# Reading an antibody interface on an S1 motif domain

The target is the S1 motif domain of 4-hydroxy-3-methylbut-2-enyl diphosphate reductase from Fusobacterium nucleatum subsp. nucleatum.

Target sequence: GTTVEKKIKTVADFGLFIELIKGIDGFIPTQFASKEFIKNIRDKFSEGDVVKAQVVEVNKETQKIKLSIK

Starting antibody Fv: VH: QVQLVQSGAEVKKPGASVKVSCKASGYLDKKVAMHWVRQAPGQGLEWMGWIEFIGGFDNYAQKVQGRVTMTADTSTSTAYMDLRSLRSDDTAVYYCARIRPGTDDTVWGQGTTVTVSS VL: DIVMTQTPLSLSVTPGQPASISCKSSQSLVASNGESNLYWYLQKPGQPPQLLIYEVSKRASGVPDRFSGSGSGTDFTLKISRVEAEDVGIYYCMQNLFNRLTFGQGTKVEIK

Folding the sequences together gives this model.
């Protein structure tokens, strides 16, 4: 449930990677990036953009952190 | 252009697991996910989920959630689909596909036949 | 998930005659930029699916102009102006919003 405000590191067709701290990225799938359907995530987001996102899932064994803008 | 080459056919008994591989030859754009789609005999196409090569994140169809694990090995450009607790209705051809949204940049593997019978 | 419904499920066509396949989605496929994320595939016997149409109406590379797509929102149509022997197979519509794919049931096209 933690909220962060961080820069987008990578924009991919399936979602966004954001740098939470040095060396640790979080992932926002396209489904969690917008309430509206977007054809191409690159139309709405660019690398370097600052986004406010909430942590929705943490897998400690794989260190995968999933977030949501919505 | 990339080609997707899948592992060979499998025959399994109910309750077993199967792991199908899909190797990309040529340039693999890691910003495009690898989808898995299956097709039971005489049936339509059924999406199972995707796996991505940057962070190893996955997204599964509700029908297979809990029984499937998809992984990606960036060093070999190979995606894997592991389906557990097999049932006879898991008999299908399993395809990997790389589909770039909003374009005609689409590649399908040749398919892998998995037969589940006692 | 978005349900895709095709009609008819089977179509028998005299060579050289037109064919039309309908696809309806359970919710709008219109993206934030106003375009719809709707695709058509042909699966010939013994082969993987091959892309015919992307974004409703755009033909994939190498696809003949006798194939055309149209529609918007929830209602979409694939037309074949003159069916040829090599067009035999099963046609699927597909949506790709948020990279969670769903397919129509398929329409089998045969030559009579």

The site has two sides. The heavy chain covers the target's aromatic F14, F17 and F27 and acidic D13, while the light chain meets the target loop carrying F37 and K39.

Numbering is sequential along each chain, and binder residues are always marked heavy or light. All structures and outcomes here are computed, not measured. Each mutant is compared with the parent sequence, meaning the best design so far.

## Mutant 1

Q: Do heavy R to N at position 100 and heavy P to G at position 101 weaken or strengthen the modelled association with the target?

A: Neither, by prediction. Heavy R100 gives up a salt bridge to target D13, and heavy P101 its packing there. Their replacements only graze target R42 and N40, respectively. The contacts do not explain why these losses are tolerated. The parent sequence stays.

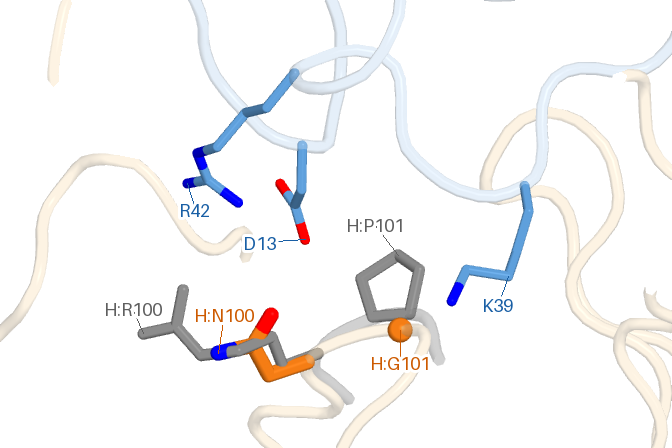
Heavy R to N at position 100 and P to G at position 101 near target D13, K39 and R42, with old side chains gray, new ones orange and target residues blue. Here and below, any dashes link polar atoms that lie close in one sampled model; the text goes by what most predictions agree on, which may be fewer bonds.

## Mutant 2

Q: With heavy F to L at position 57 and heavy G to A at position 102, is the binder expected to be stronger or weaker?

A: Weaker, as modelled. Heavy L57 keeps target F17, F27 and K64 but loses I65. Nearby, heavy W50 loses target F27, heavy I54 loses target F14, and heavy G56 loses its hydrogen bond to target K64. Although heavy A102 now rests against target K39, the smaller leucine may loosen the aromatic patch. Neither change is kept.

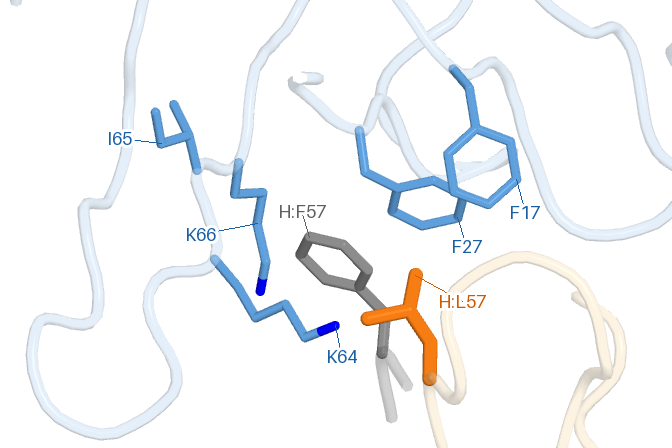
Heavy F to L at position 57, beside target F17, F27, K64 and I65.

## Mutant 3

Q: What is the consequence of heavy E to D at position 52, heavy G to N at position 102 and light F to H at position 98?

A: Predicted binding is unaltered. Heavy D52 still meets target F14, and heavy N102 adds packing and a hydrogen bond to the backbone of target K39. Light H98 loses target T30 but bonds to the backbone of target Q31. Gains and losses may cancel, and the parent sequence stands.

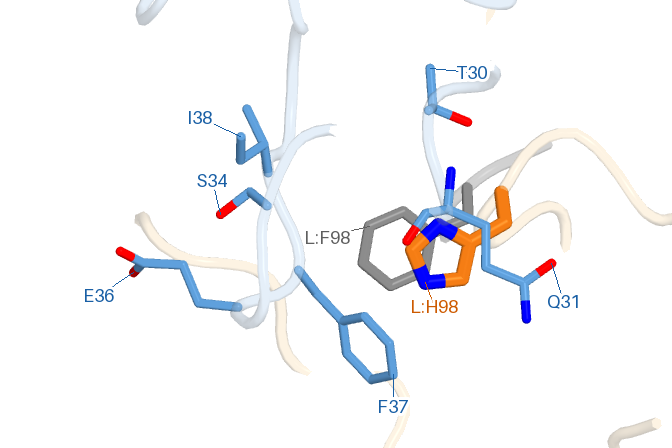
Light F to H at position 98, with target T30, Q31 and F37.

## Mutant 4

Q: Is modelled binding preserved with light F to Y at position 98 alone?

A: Yes, essentially preserved in the prediction. Either ring lies against target T30, Q31 and F37, so the added hydroxyl seems to offer little by itself. The change is not adopted here.

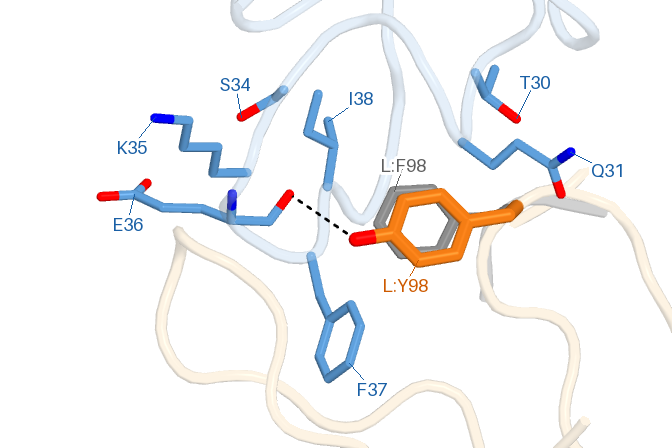
Light F to Y at position 98, with target T30, Q31 and F37.

## Mutant 5

Q: Which is predicted to bind more tightly, the parent sequence or a mutant with heavy V to I at position 32, heavy G to N at position 102 and light F to Y at position 98?

A: The mutant, as modelled. Where glycine hardly reached target K39, heavy N102 packs against target K39 and N40 and forms hydrogen bonds with both. Light Y98 adds hydrogen bonds to target T30 and E36, while heavy I32, like valine, only brushes target D13 and F14.

The new polar contacts plausibly help, but the asparagine and tyrosine each appeared earlier without a gain, so no single change earns the credit. All three enter the parent sequence.

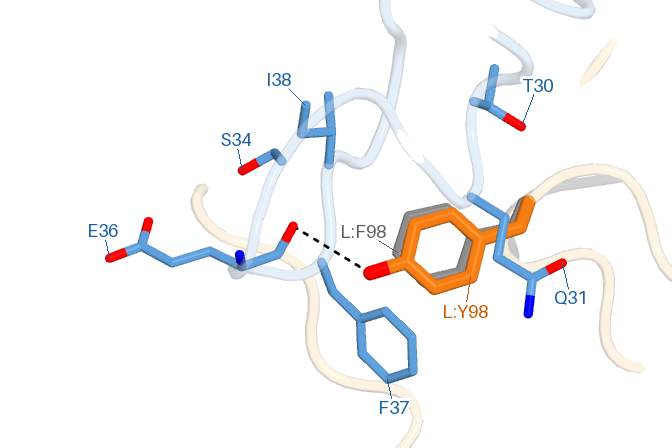
Light F to Y at position 98, among target T30, Q31, E36 and F37.

## Mutant 6

Q: How would you characterise the outcome of heavy I to G at position 32, heavy E to A at position 52 and heavy F to L at position 57?

A: Greatly impaired binding, by computation. Heavy G32 remains marginal, and heavy A52 still touches target F14. Heavy L57 gains target F14 but loses K64 and I65. All three side chains shrink, which may leave the interface poorly filled. The parent sequence stays.

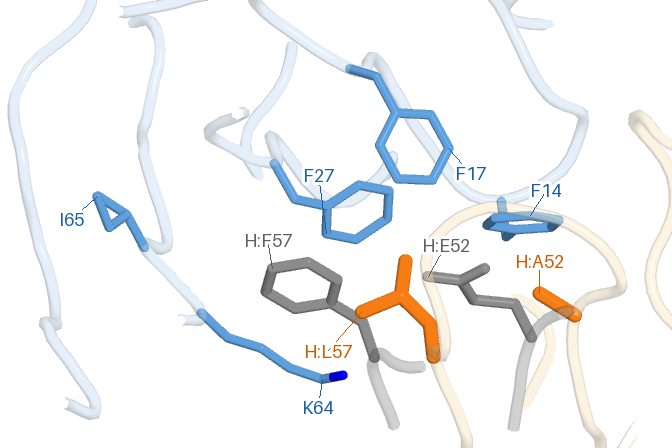
Heavy F to L at position 57 and E to A at position 52, near target F14, F17 and F27.

## Mutant 7

Q: Do heavy I to N at position 32, heavy E to Y at position 52 and light V to K at position 30 weaken or strengthen the computed association?

A: They weaken predicted association sharply and are dropped. In the parent sequence, heavy E52 lies against target F14, while the other two positions scarcely reach the target. Tyrosine might crowd that spot, but the mutant cannot be placed reliably, so its contacts are unknown.

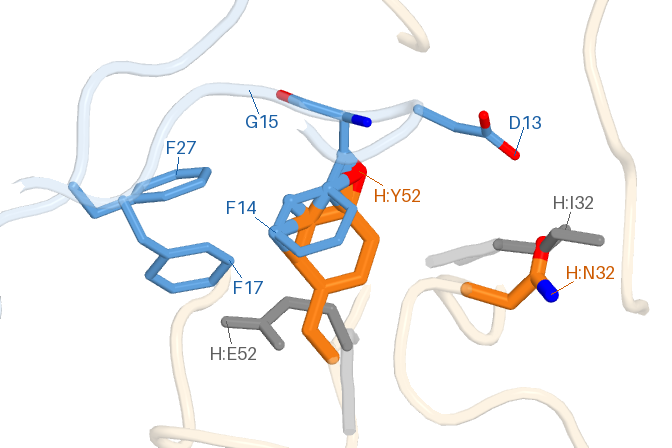
Heavy E to Y at position 52 and I to N at position 32, with target D13, F14 and F17.

## Mutant 8

Q: Are heavy I to M at position 32 and light L to I at position 97 predicted to make a stronger or weaker binder?

A: Stronger, in the model. Yet heavy M32 still only skims target D13 and F14, light I97 meets target F37 as leucine did, and some contacts elsewhere disappear. The contacts do not explain the gain, though better support of the binder's loops is one possibility. Both changes are carried forward.

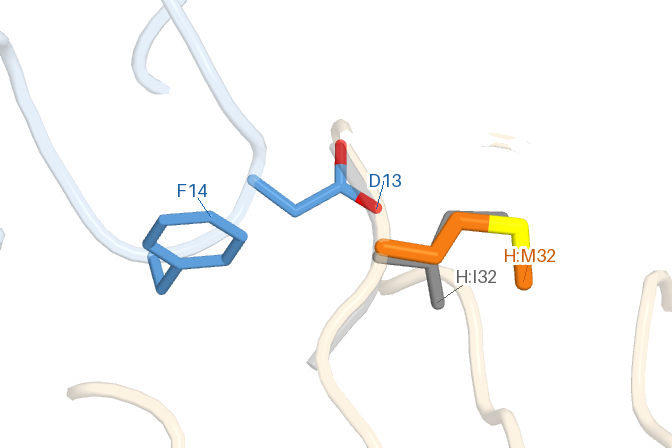
Heavy I to M at position 32, near target D13 and F14.

## Mutant 9

Q: What does light S to N at position 36 mean for binding?

A: Expected binding is unaltered. Serine just brushes target K39 and asparagine makes no lasting contact, so little seems to be at stake. The parent sequence keeps serine.

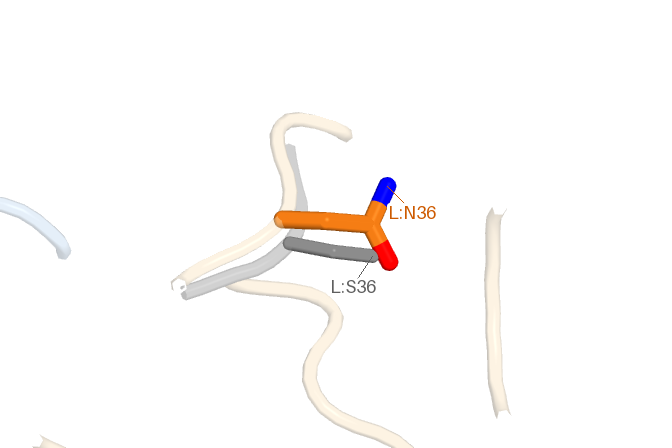
Light S to N at position 36, with no target residue close enough to draw.

## Mutant 10

Q: Is computed binding preserved with light N to D at position 37?

A: Preserved and improved, by prediction. Asparagine lay against target F37, whereas aspartate lies against target K39. Heavy R100 regains packing with target D13, and light E35 loses packing with target K39 while keeping its salt bridge. Extra negative charge beside that lysine probably helps, although light D37 shows no salt bridge of its own here. This lone change joins the parent sequence.

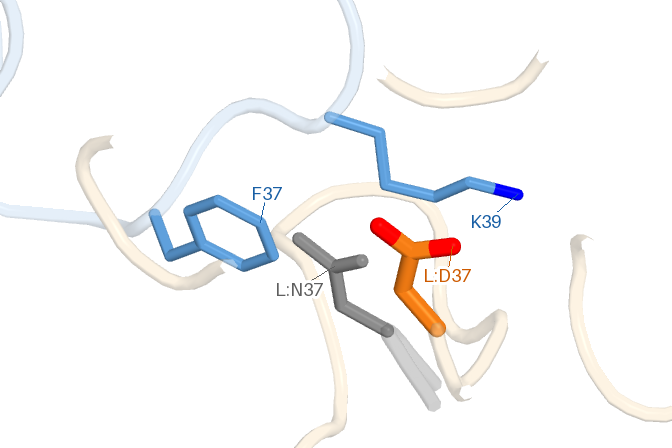
Light N to D at position 37, beside target F37 and K39.

## Mutant 11

Q: Which is expected to bind more tightly, the parent sequence or a mutant with heavy A to V at position 33 and heavy F to N at position 57?

A: The parent sequence, by a wide predicted margin, so it stays. Heavy V33 makes fuller contact with target F14. But where heavy F57 spanned target F17, F27, K64, I65 and K66, asparagine retains only F27. A small polar group probably cannot replace that broad ring, though the valine may share the blame.

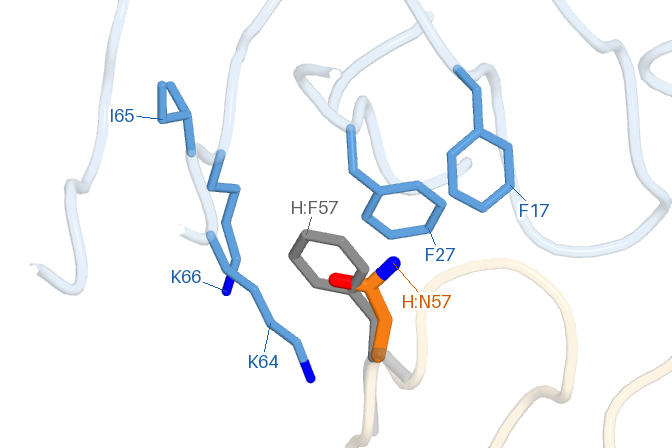
Heavy F to N at position 57, with target F17, F27, K64, I65 and K66.

## Mutant 12

Q: How would you characterise the outcome of heavy G to T at position 55?

A: Severely impaired binding is predicted. Heavy G55 only grazes target F17 and K64, yet with threonine no dependable complex emerges. Glycine needs little room and allows backbone angles that branched residues resist, and either property could matter in this loop. It is retained.

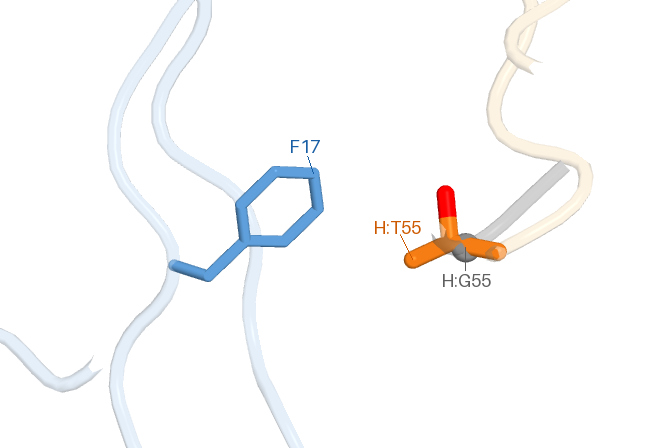
Heavy G to T at position 55, near target F17.

## Mutant 13

Q: Do heavy K to R at position 31, heavy A to W at position 33 and heavy W to Y at position 50 weaken or strengthen the predicted association?

A: They weaken it greatly, as computed, and none is kept. In the parent sequence, heavy K31 forms a salt bridge with target E47, heavy W50 covers target F14 and F27, and heavy A33 just reaches target F14. Tryptophan may be too large for the alanine's space, but there is no trustworthy bound structure to check.

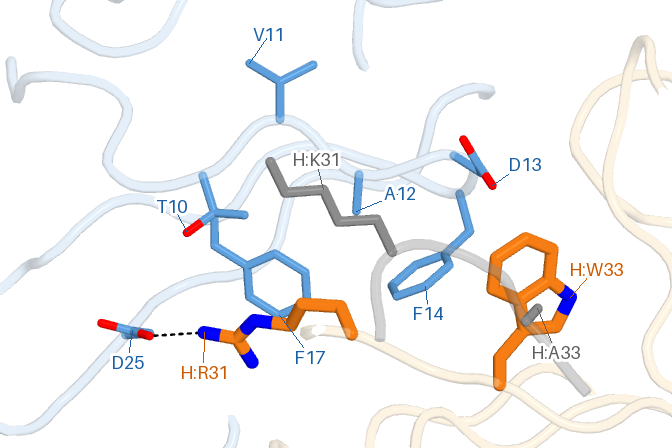
Heavy K to R at position 31 and A to W at position 33, near target A12, D13 and F14.

## Mutant 14

Q: Is the binder expected to be stronger or weaker with heavy F to Y at position 57, light E to W at position 35 and light Y to T at position 98?

A: Weaker, by prediction. Heavy Y57 keeps most of the ring's contacts and bonds to the backbone of target I65. Light W35 trades a salt bridge with target K39 for packing on target I38 and K39. Light T98 holds target F37 but loses T30 and Q31. The light-chain losses are plausible causes, though neither is tested alone. The parent sequence stands.

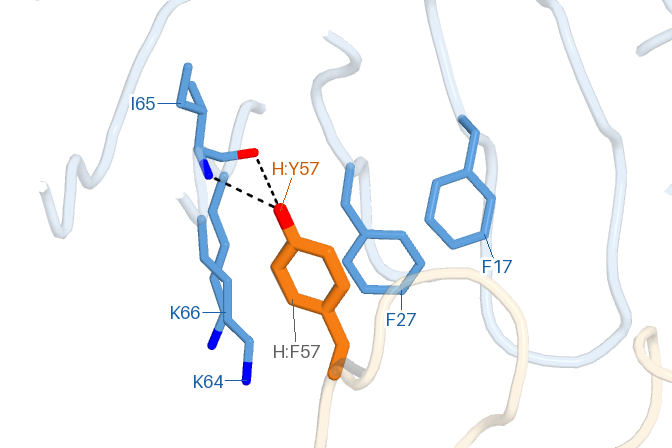
Heavy F to Y at position 57, beside target F17, F27 and I65.

## Mutant 15

Q: What is the consequence of heavy W to F at position 50, heavy P to Y at position 101 and light N to H at position 99?

A: Predicted binding is much reduced. Heavy F50 loses target F27. Heavy Y101 meets target K39 and N40 instead of D13, and heavy N102 loses its bond to the backbone of target K39, perhaps through crowding. Light H99 adds packing on target D13 and F14, and light D37 gains a salt bridge to target K39, but these apparently do not compensate. No change is kept.

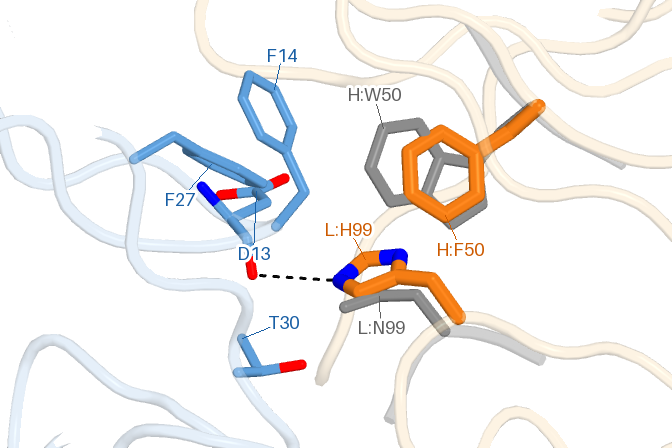
Light N to H at position 99 and heavy W to F at position 50, with target D13, F14 and F27.

## What does this target want?

The overall best is mutant 10, which carries heavy M32 and N102 with light D37, I97 and Y98. It is predicted to bind far better than the start, through a confidently modelled interface.

Final sequence: VH: QVQLVQSGAEVKKPGASVKVSCKASGYLDKKMAMHWVRQAPGQGLEWMGWIEFIGGFDNYAQKVQGRVTMTADTSTSTAYMDLRSLRSDDTAVYYCARIRPNTDDTVWGQGTTVTVSS VL: DIVMTQTPLSLSVTPGQPASISCKSSQSLVASNGESDLYWYLQKPGQPPQLLIYEVSKRASGVPDRFSGSGSGTDFTLKISRVEAEDVGIYYCMQNIYNRLTFGQGTKVEIK

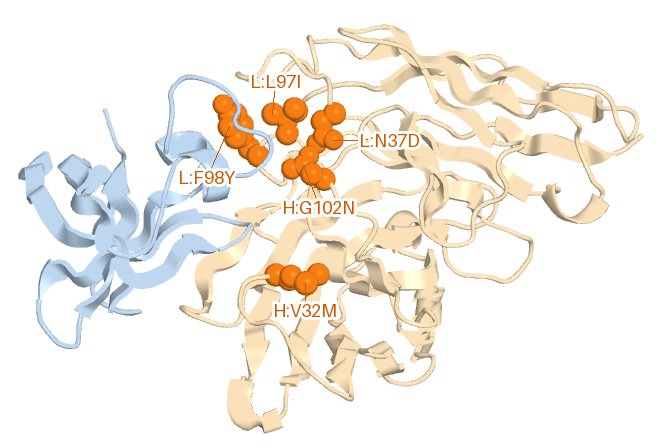
The final complex, with the target pale blue, the binder pale orange and side chains that differ from the start as orange spheres.

Over target F14, F17 and F27, the predictions favor broad aromatic side chains at heavy W50 and F57, with hydrophobic heavy I54 alongside. Around target K39, they favor the acidic light E35, D37 and E55, plus an amide at heavy N102 to bond with the target backbone. Light I97 and aromatic light Y98 cover target F37. Heavy K31 and R100 pair with target E47 and D13, respectively, although the latter bridge appears dispensable.

The clearest thing to avoid is threonine in place of heavy G55. With less certainty, because the changes came in groups, the predictions also favor avoiding smaller side chains at heavy positions 50 and 57, added bulk at heavy positions 33, 52 and 101, and loss of the acid at light position 35 or the ring at light position 98.